# Substitutions in a minibinder against a DMP19 family protein

The target is a DMP19 family protein from Crocinitomicaceae.

Target sequence: MKQHLTNLTADNKDNIYGQIMDELWDKCNDGFALQELNEFEKPLIISQIIEDSINGGGINTYFFNNADKYTTAGLDAFQKLGMTEVYEIFKQAVDAFPAAEIPQDLEACRQIMESLPEENPADETWTTLTDAFYNLDPNYFMDKKLEYMLKHVDSH

Starting binder sequence: MVEVVDYVPRLRFDGRNGLVKFSDESGENEIIVEIEGNYLIIRHRGREWVYRLKKGTLYELEQISDRLFRVEPVEE

This is the structural model for those sequences.
């Protein structure tokens, strides 16, 4: 991480960012071993897992595949990364879940989601929030993560 | 049934179960696309993605990265 950041310029930031994230993915075995990441590294990967899931099929699909697995850790990660806009989108998505709490058990979560009418308020809200997520600046996530990395590389 | 056409496979869900296997772009890993009931299941590199399908709807399947697939309905 530190070696890459000393070379950071406006012209190479995509390449530097990609190299750092690839190293973090390797370190945590493509997300199967998140405990291998330290407390400064975890937000970078946890946020990427959520970002990837939403990009793959929207917020509805995120819950259908993850249930409550990343709710607390994701909100914490977005806050630590200074991703205020994404934090608010994700918080509203969580608040729109159609039960008192999101089940930790994936099958229980899926049963709640399967019980909903085809048109329902949660899916309407999640569609709107997914559109807001897709309309963020293309460099939003990379720029926030690079700022975070630069802030913390020498302090911790 | 899944039909892979060039770079963006398209699937019209007709309610039948099915399974297709093919190699990823690196040639090192297998992508498994399975339909069971109303679910599309994609397995790649030890990961699994599950999507709910509507009968009669056409979908595009796209690999966005090494760790991510996207499944979206196509407007006709």
């Amino acid at each position: 991480m530190k070696q890459h950041l000393t070379n950071l310029t406006a012209d190479n930031k995509d390449n530097i960012y990609g190299q750092i994230m690839d190293e973090l993915w390797d370190k945590c075995n493509d997300g199967f071993a998140l405990q291998e990441l330290n407390e400064f590294e975890k937000p970078l990967i946890i946020s990427q897992i959520i970002e990837d899931s939403i990009n793959g099929g929207g917020i509805n699909t995120y819950f259908f595949n993850n249930a409550d697995k990343y709710t607390t850790a994701g909100l914490d990660a977005f806050q630590k990364l200074g991703m205020t806009e994404v934090y608010e989108i994700f918080k509203q998505a969580v608040d729109a879940f159609p039960a008192a709490e999101i089940p930790q058990d994936l099958e229980a979560c899926r049963q709640i989601m399967e019980s909903l009418p085809e048109e329902n308020p949660a899916d309407e809200t999640w569609t709107t929030l997914t559109d807001a997520f897709y309309n963020l600046d293309p460099n939003y996530f990379m720029d926030k993560k690079l700022e975070y990395m630069l802030k913390h590389v020498d302090s911790h | 049934m899944v039909e892979v056409v060039d770079y963006v496979p398209r699937l019209r869900f007709d309610g039948r179960n099915g399974l297709v296997k093919f190699s990823d772009e690196s040639g090192e890993n297998e992508i498994i696309v399975e339909i069971e009931g109303n679910y599309l299941i994609i397995r790649h590199r030890g990961r699994e993605w599950v999507y709910r399908l509507k009968k009669g709807t056409l979908y595009e399947l796209e690999q966005i990265s090494d760790r991510l697939f996207r499944v979206e309905p196509v407007e006709e």

All structures and changes in binding described here are computational predictions, not measurements.

## 1. E25A

Glu25 lies in a binder loop and makes no lasting contact with the target. With alanine in its place, the design ranks about level with the starting sequence, which is retained. Ala25 does not engage the target either, so the charge at this position probably matters little to the interface.

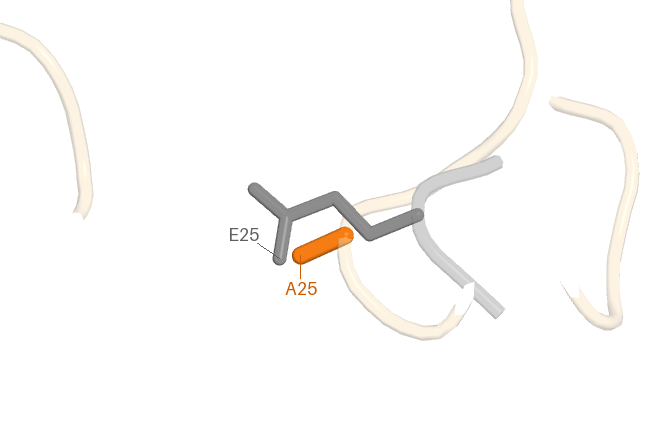
Close-up of E25A, with the old side chain gray and the new one orange; target residues, otherwise blue, are too distant to be drawn. Only one of the repeated predictions is pictured each time, with dashes for its possible hydrogen bonds; the description keeps to bonds found in a majority of the models.

## 2. L68K

Leu68, on strand 7 of the binder, rests against target Asp52. Substituting lysine sharply decreases predicted affinity, and the binder can no longer be placed reliably on the target. Lysine might seem a natural partner for aspartate, but a nearby opposite charge does not guarantee a salt bridge. The amino group may lose its surrounding water without reaching a suitable partner.

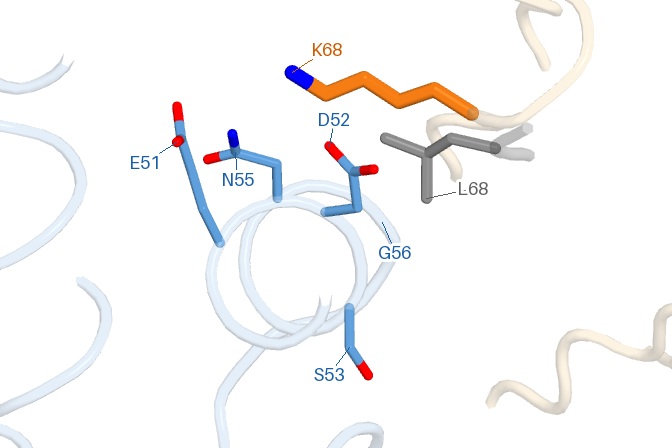
L68K beside target Glu51, Asp52, Ser53, Asn55 and Gly56.

## 3. V71H

Further along strand 7, histidine replaces Val71, whose backbone hydrogen-bonds to the backbone of target Gly56. The design ranks far lower than the starting binder and yields no dependable bound structure. Histidine has the same backbone groups as valine, so the effect is presumably indirect: its larger, polar ring may disturb the strand geometry that the bond requires.

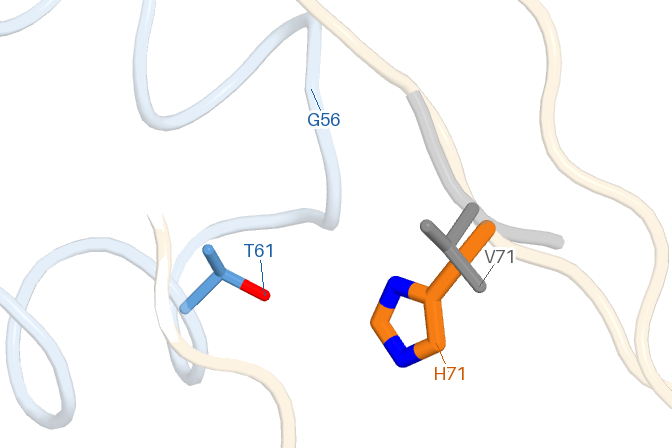
V71H with target Gly56 and Thr61.

## 4. W49Y/V50Y

Two neighbors on binder strand 5 become tyrosine. Trp49 only grazes target Asn65, while Val50 sits against target Phe64 and Arg110 and hydrogen-bonds through its backbone to Asn65. The result is a much poorer predicted binder, with no well-defined position on the target. Tyrosine may be too bulky for the space Val50 occupies, although this design cannot separate the two substitutions.

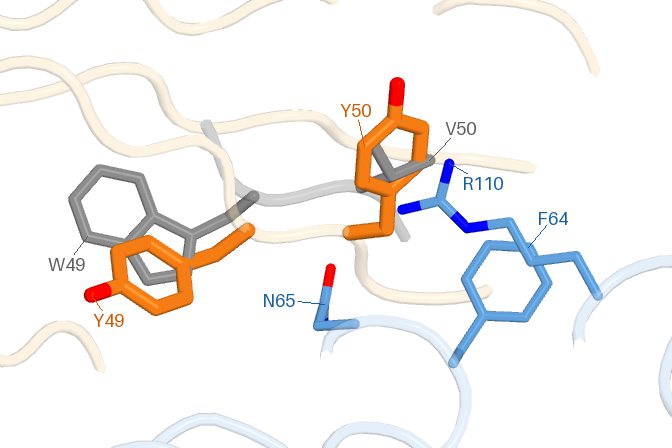
W49Y/V50Y near target Phe64, Asn65 and Arg110.

## 5. L68K/F69L

This design pairs lysine at position 68 with leucine at 69. In the starting binder, Leu68 contacts target Asp52 and Phe69 lightly brushes target Gly56. By the model, the variant is far less likely to bind, and its placement is uncertain. L68K alone has a similar effect, so the result says little about F69L except that it does not compensate.

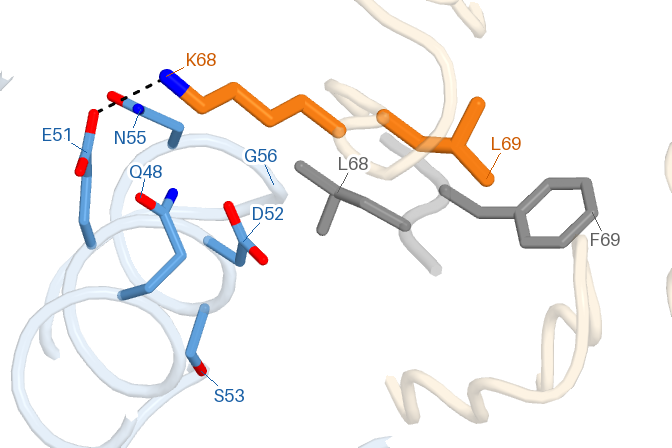
L68K/F69L with target Gln48, Glu51, Asp52, Ser53, Asn55 and Gly56.

## 6. R47H

Arg47, on binder strand 5, hydrogen-bonds to the backbone of target Asp30 and lies against target Phe32. Replacing it with histidine increases predicted affinity, making this the best design so far. His47 preserves those interactions, packs against Asp30 and gains a hydrogen bond to its side chain. A compact polar ring probably suits this aspartate and phenylalanine pair better than a long, flexible chain does.

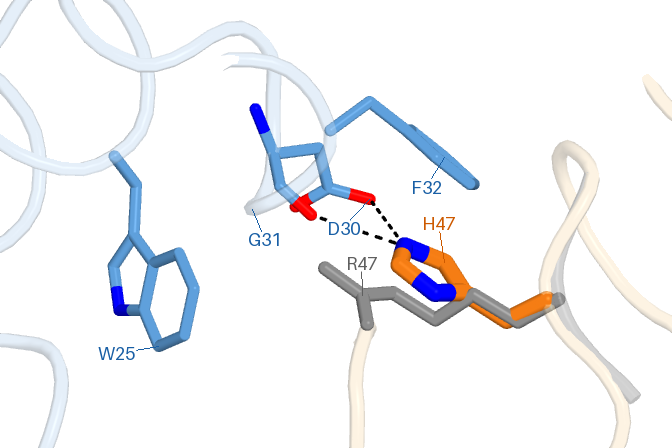
R47H among target Trp25, Asp30, Gly31 and Phe32.

## 7. V50I

With R47H carried forward, isoleucine replaces binder Val50, which contacts target Phe64 and bonds through its backbone to target Asn65. This substitution is expected to reduce affinity greatly. No reliable complex emerges, although the side chain grows by just one carbon. Together with the earlier design containing Tyr50, this suggests that there is little spare room beside Phe64.

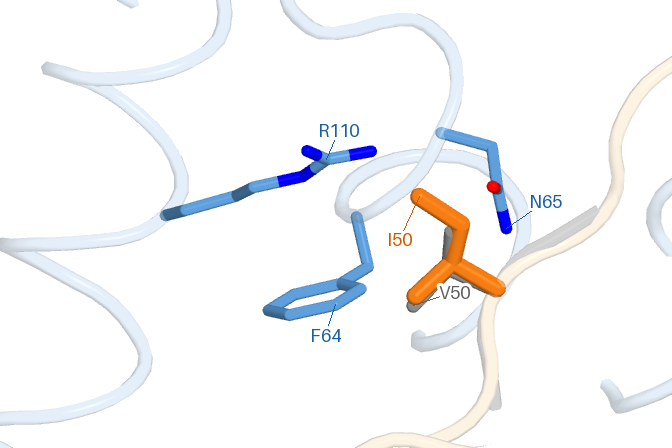
V50I with target Phe64, Asn65 and Arg110.

## 8. V71A

Binder Val71, the backbone partner of target Gly56, is shortened to alanine. The design ranks far lower than the best design so far. Ala71 keeps only a faint contact with Gly56. Elsewhere, binder Arg52 loses its hydrogen bond to target Asn60, and binder Leu68 its packing against target Asn55. Valine's branched side chain favors an extended strand more than alanine or histidine does, which may keep the backbone aligned with the target.

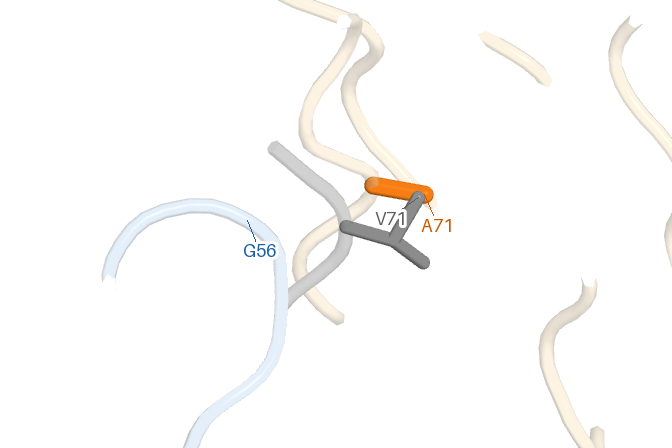
V71A next to target Gly56.

## 9. Y39K/W49F

Tyr39, on binder strand 4, lies against target Phe64 and hydrogen-bonds to target Glu114, while binder Trp49 just reaches target Asn65. With lysine and phenylalanine in their respective places, the design ranks higher, and both substitutions join R47H in the best design so far.

Lys39 still contacts Phe64 and forms a salt bridge with Glu114, a dual role suited to a hydrocarbon chain with a charged tip. Phe49 remains marginal at Asn65, and binder His47 loses its packing and side-chain bond with target Asp30. The salt bridge is a plausible source of the gain, but neither substitution is tested alone.

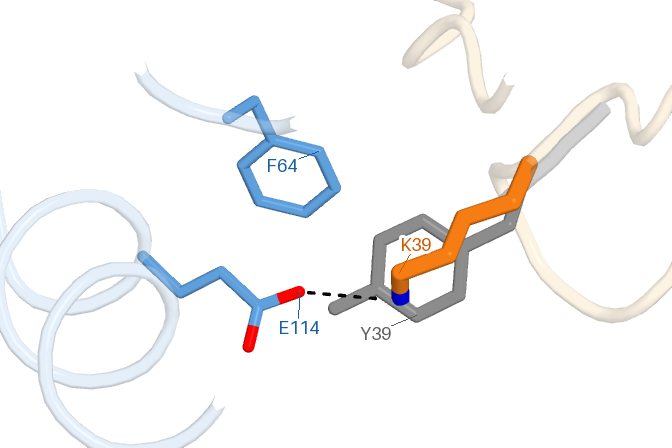
Y39K with target Phe64 and Glu114.

## 10. R45Y

Tyrosine replaces Arg45, a binder loop residue that forms a salt bridge with target Asp30. Predicted affinity decreases steeply. Tyr45 merely skims target Phe32, and a salt bridge between binder Arg67 and target Asp22 also disappears. Binder Phe49 gains packing against target Ser53 and Asn65, but this apparently cannot offset the loss of a positive partner for Asp30.

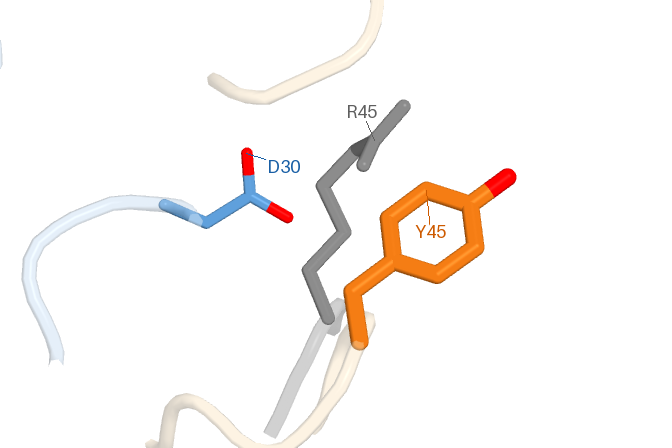
R45Y beside target Asp30.

## 11. R70N

On binder strand 7, Arg70 lies across target Gly56. Asparagine here gives a poorer predicted binder, even though it hydrogen-bonds to the backbone of target Asn55 and binder His47 recovers its fuller contact with target Asp30. The bridge from binder Arg67 to target Asp22 is lost. Arginine's long chain may cover the exposed backbone at Gly56 in a way that a short amide cannot.

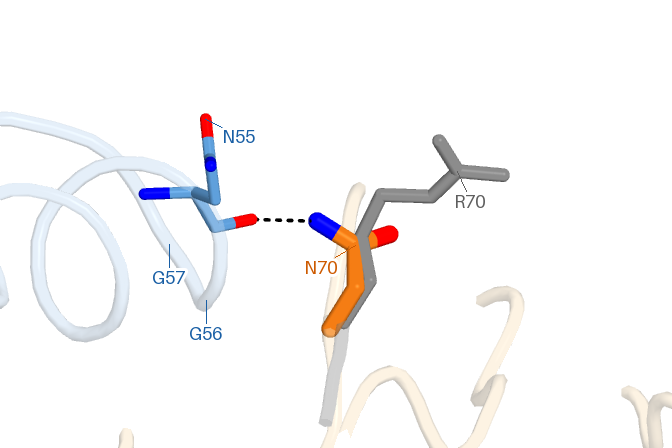
R70N with target Asn55, Gly56 and Gly57.

## 12. K39N/L68Q

Asparagine replaces binder Lys39, which engages target Phe64 and Glu114, and glutamine replaces binder Leu68, which contacts target Asp52. Predicted affinity is essentially unchanged, and neither substitution is kept.

Asn39 has no salt bridge and scarcely reaches Phe64, and binder Arg67 again parts from target Asp22. Gln68, however, packs against target Asp52 and Gly56 and hydrogen-bonds to the Asp52 backbone. A gain at one position may cancel a loss at the other. In this pairing at least, position 68 accepts a neutral polar residue, which hints that lysine's difficulty there lies in its charge or length.

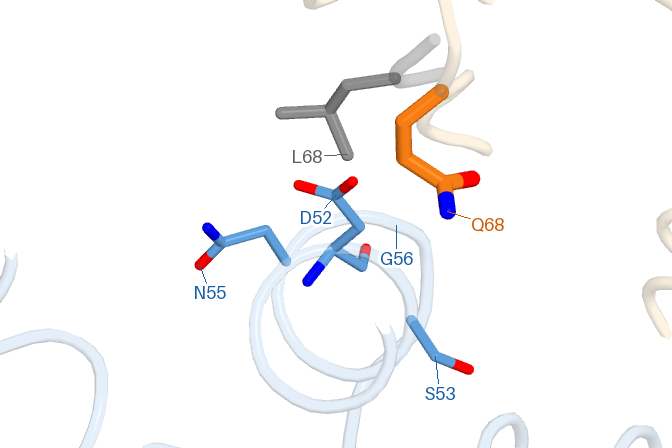
L68Q with target Asp52, Ser53, Asn55 and Gly56.

## 13. H47R

Binder His47, now bonded to the backbone of target Asp30 and resting against target Phe32, reverts to arginine. The design ranks lower, so histidine stays. Arg47 makes the same contacts, and the loss of the bridge from binder Arg67 to target Asp22 also occurs in design 12 without a net penalty. The contacts therefore do not explain the result, but the preference for histidine holds in a second background.

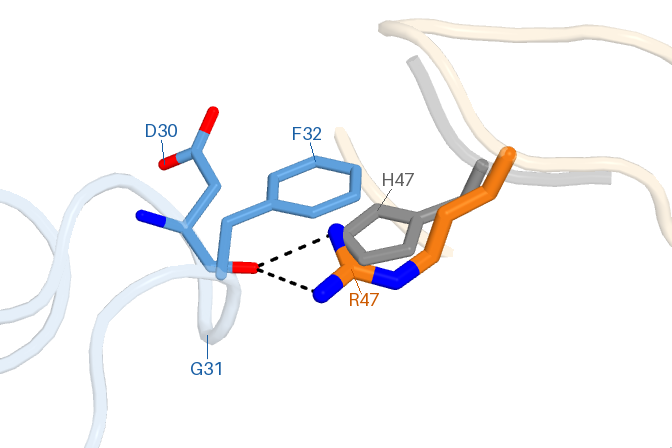
H47R near target Asp30, Gly31 and Phe32.

## 14. V33I

Val33, on binder strand 3, has no persistent contact with the target. Changing it to isoleucine is expected to enhance affinity, and this becomes the best design so far.

Ile33 also stays clear of the target, but other contacts shift. Binder His47 regains its packing and side-chain bond with target Asp30, binder Phe49 settles against target Ser53, and binder Arg67 loses its bridge to target Asp22. The larger side chain may adjust the binder's own packing and thus the presentation of strand 5, though no direct contact accounts for the gain.

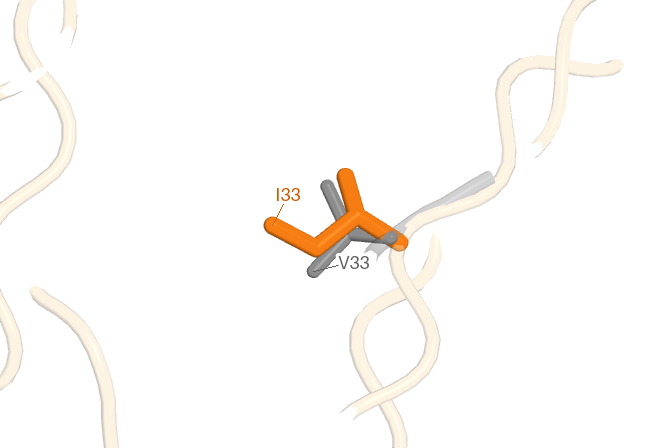
V33I, with no target residue near enough to be drawn.

## 15. K54L

Lys54, in a binder loop, forms a salt bridge with target Glu118. Leucine at this position makes the design much less likely to bind, by the model. Leu54 hardly meets Glu118. A hydrophobic side chain offers nothing to a carboxylate, so the missing charge pair is the likely cause.

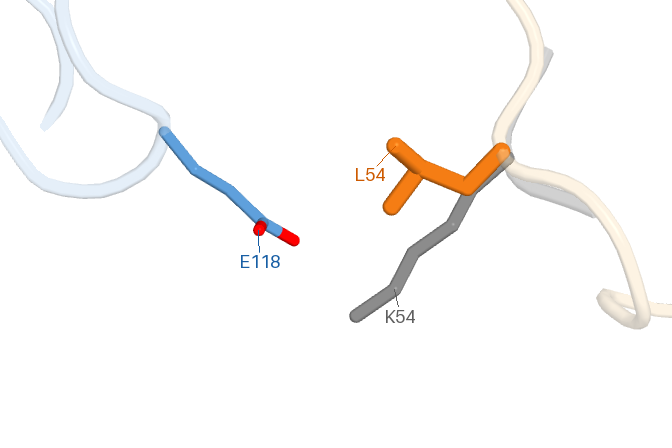
K54L beside target Glu118.

## 16. F49Y

In the best design so far, binder Phe49 fits against target Ser53, Thr61 and Asn65. Adding a hydroxyl group to make tyrosine decreases predicted affinity. Tyr49 retains only a glancing contact with Asn65, although binder Arg52 gains a hydrogen bond to the backbone of target Met113. Tryptophan is similarly peripheral in earlier designs, suggesting that the smaller, unsubstituted ring fits best despite its polar neighbors.

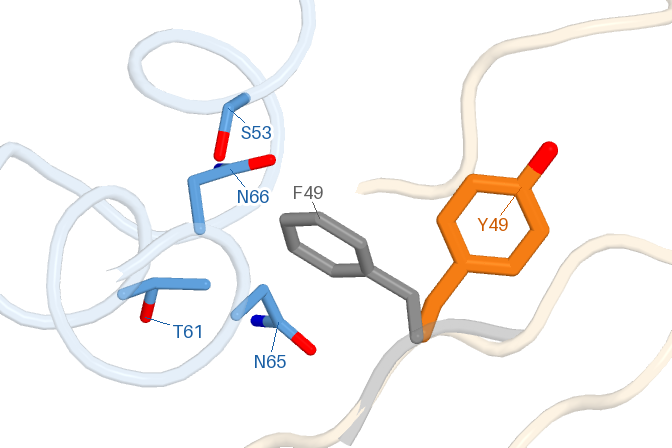
F49Y with target Ser53, Thr61, Asn65 and Asn66.

## 17. R52P

Proline replaces Arg52 of binder strand 5, which hydrogen-bonds to target Asn60 and leans on target Phe64. The design is a poorer predicted binder and is not kept. Pro52 still contacts Phe64, but the Asn60 bond is gone and binder Phe49 loses its packing against target Ser53. Proline cannot donate a hydrogen bond, and its constrained backbone may also distort the strand.

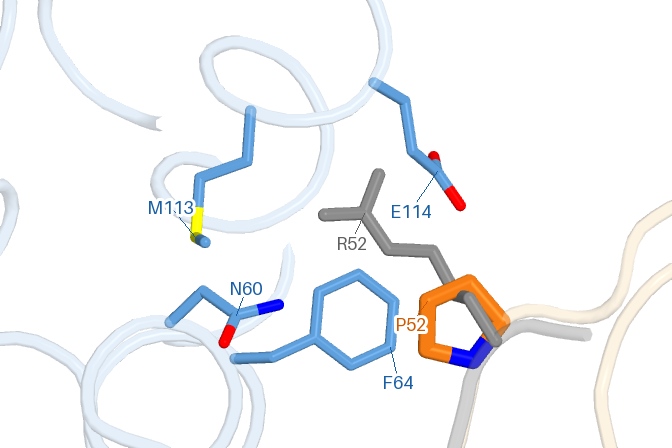
R52P among target Asn60, Phe64, Met113 and Glu114.

## The final design and what the target favors

The best design overall carries V33I/Y39K/R47H/W49F. It ranks far higher than the starting binder, and its interface is predicted with confidence.

Final binder sequence: MVEVVDYVPRLRFDGRNGLVKFSDESGENEIIIEIEGNKLIIRHRGHEFVYRLKKGTLYELEQISDRLFRVEPVEE

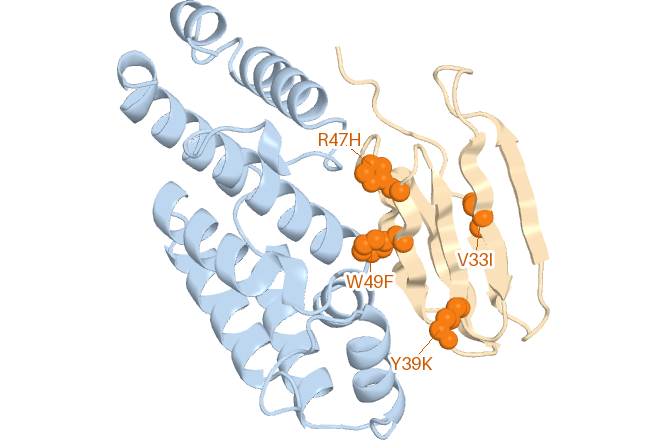
The whole final complex, with the target pale blue, the binder pale orange and the side chains that differ from the start as orange spheres.

The predictions favor a binder whose strands 5 and 7 fit closely against the target. Binder Val50 packs against target Phe64 and Arg110 and bonds through its backbone to Asn65, while binder Val71 pairs with the backbone of target Gly56. Valine is preferred over the alternatives tried at both positions. Nearby, the favored binder residues are phenylalanine at 49 against target Ser53, Thr61 and Asn65, arginine at 52 for target Asn60 and Phe64, arginine at 70 over target Asn55 and Gly56, and an uncharged residue at 68 beside target Asp52. Binder Tyr51 and Ile64 add packing, but their preferences are untested.

The target's acidic residues Asp30, Glu114 and Glu118 are met by positive binder side chains: Arg45 and Arg67, Lys39, and Lys54, respectively. The evidence is strongest for Arg45 and Lys54. At binder position 47, histidine is favored over arginine, and away from the interface isoleucine is favored over valine at 33.

The predictions argue against enlarging binder Val50, replacing Val71 with alanine or histidine, placing lysine at 68, or removing the charge at 45 or 54. They also disfavor, less severely, tyrosine at 49, proline at 52 and asparagine at 70.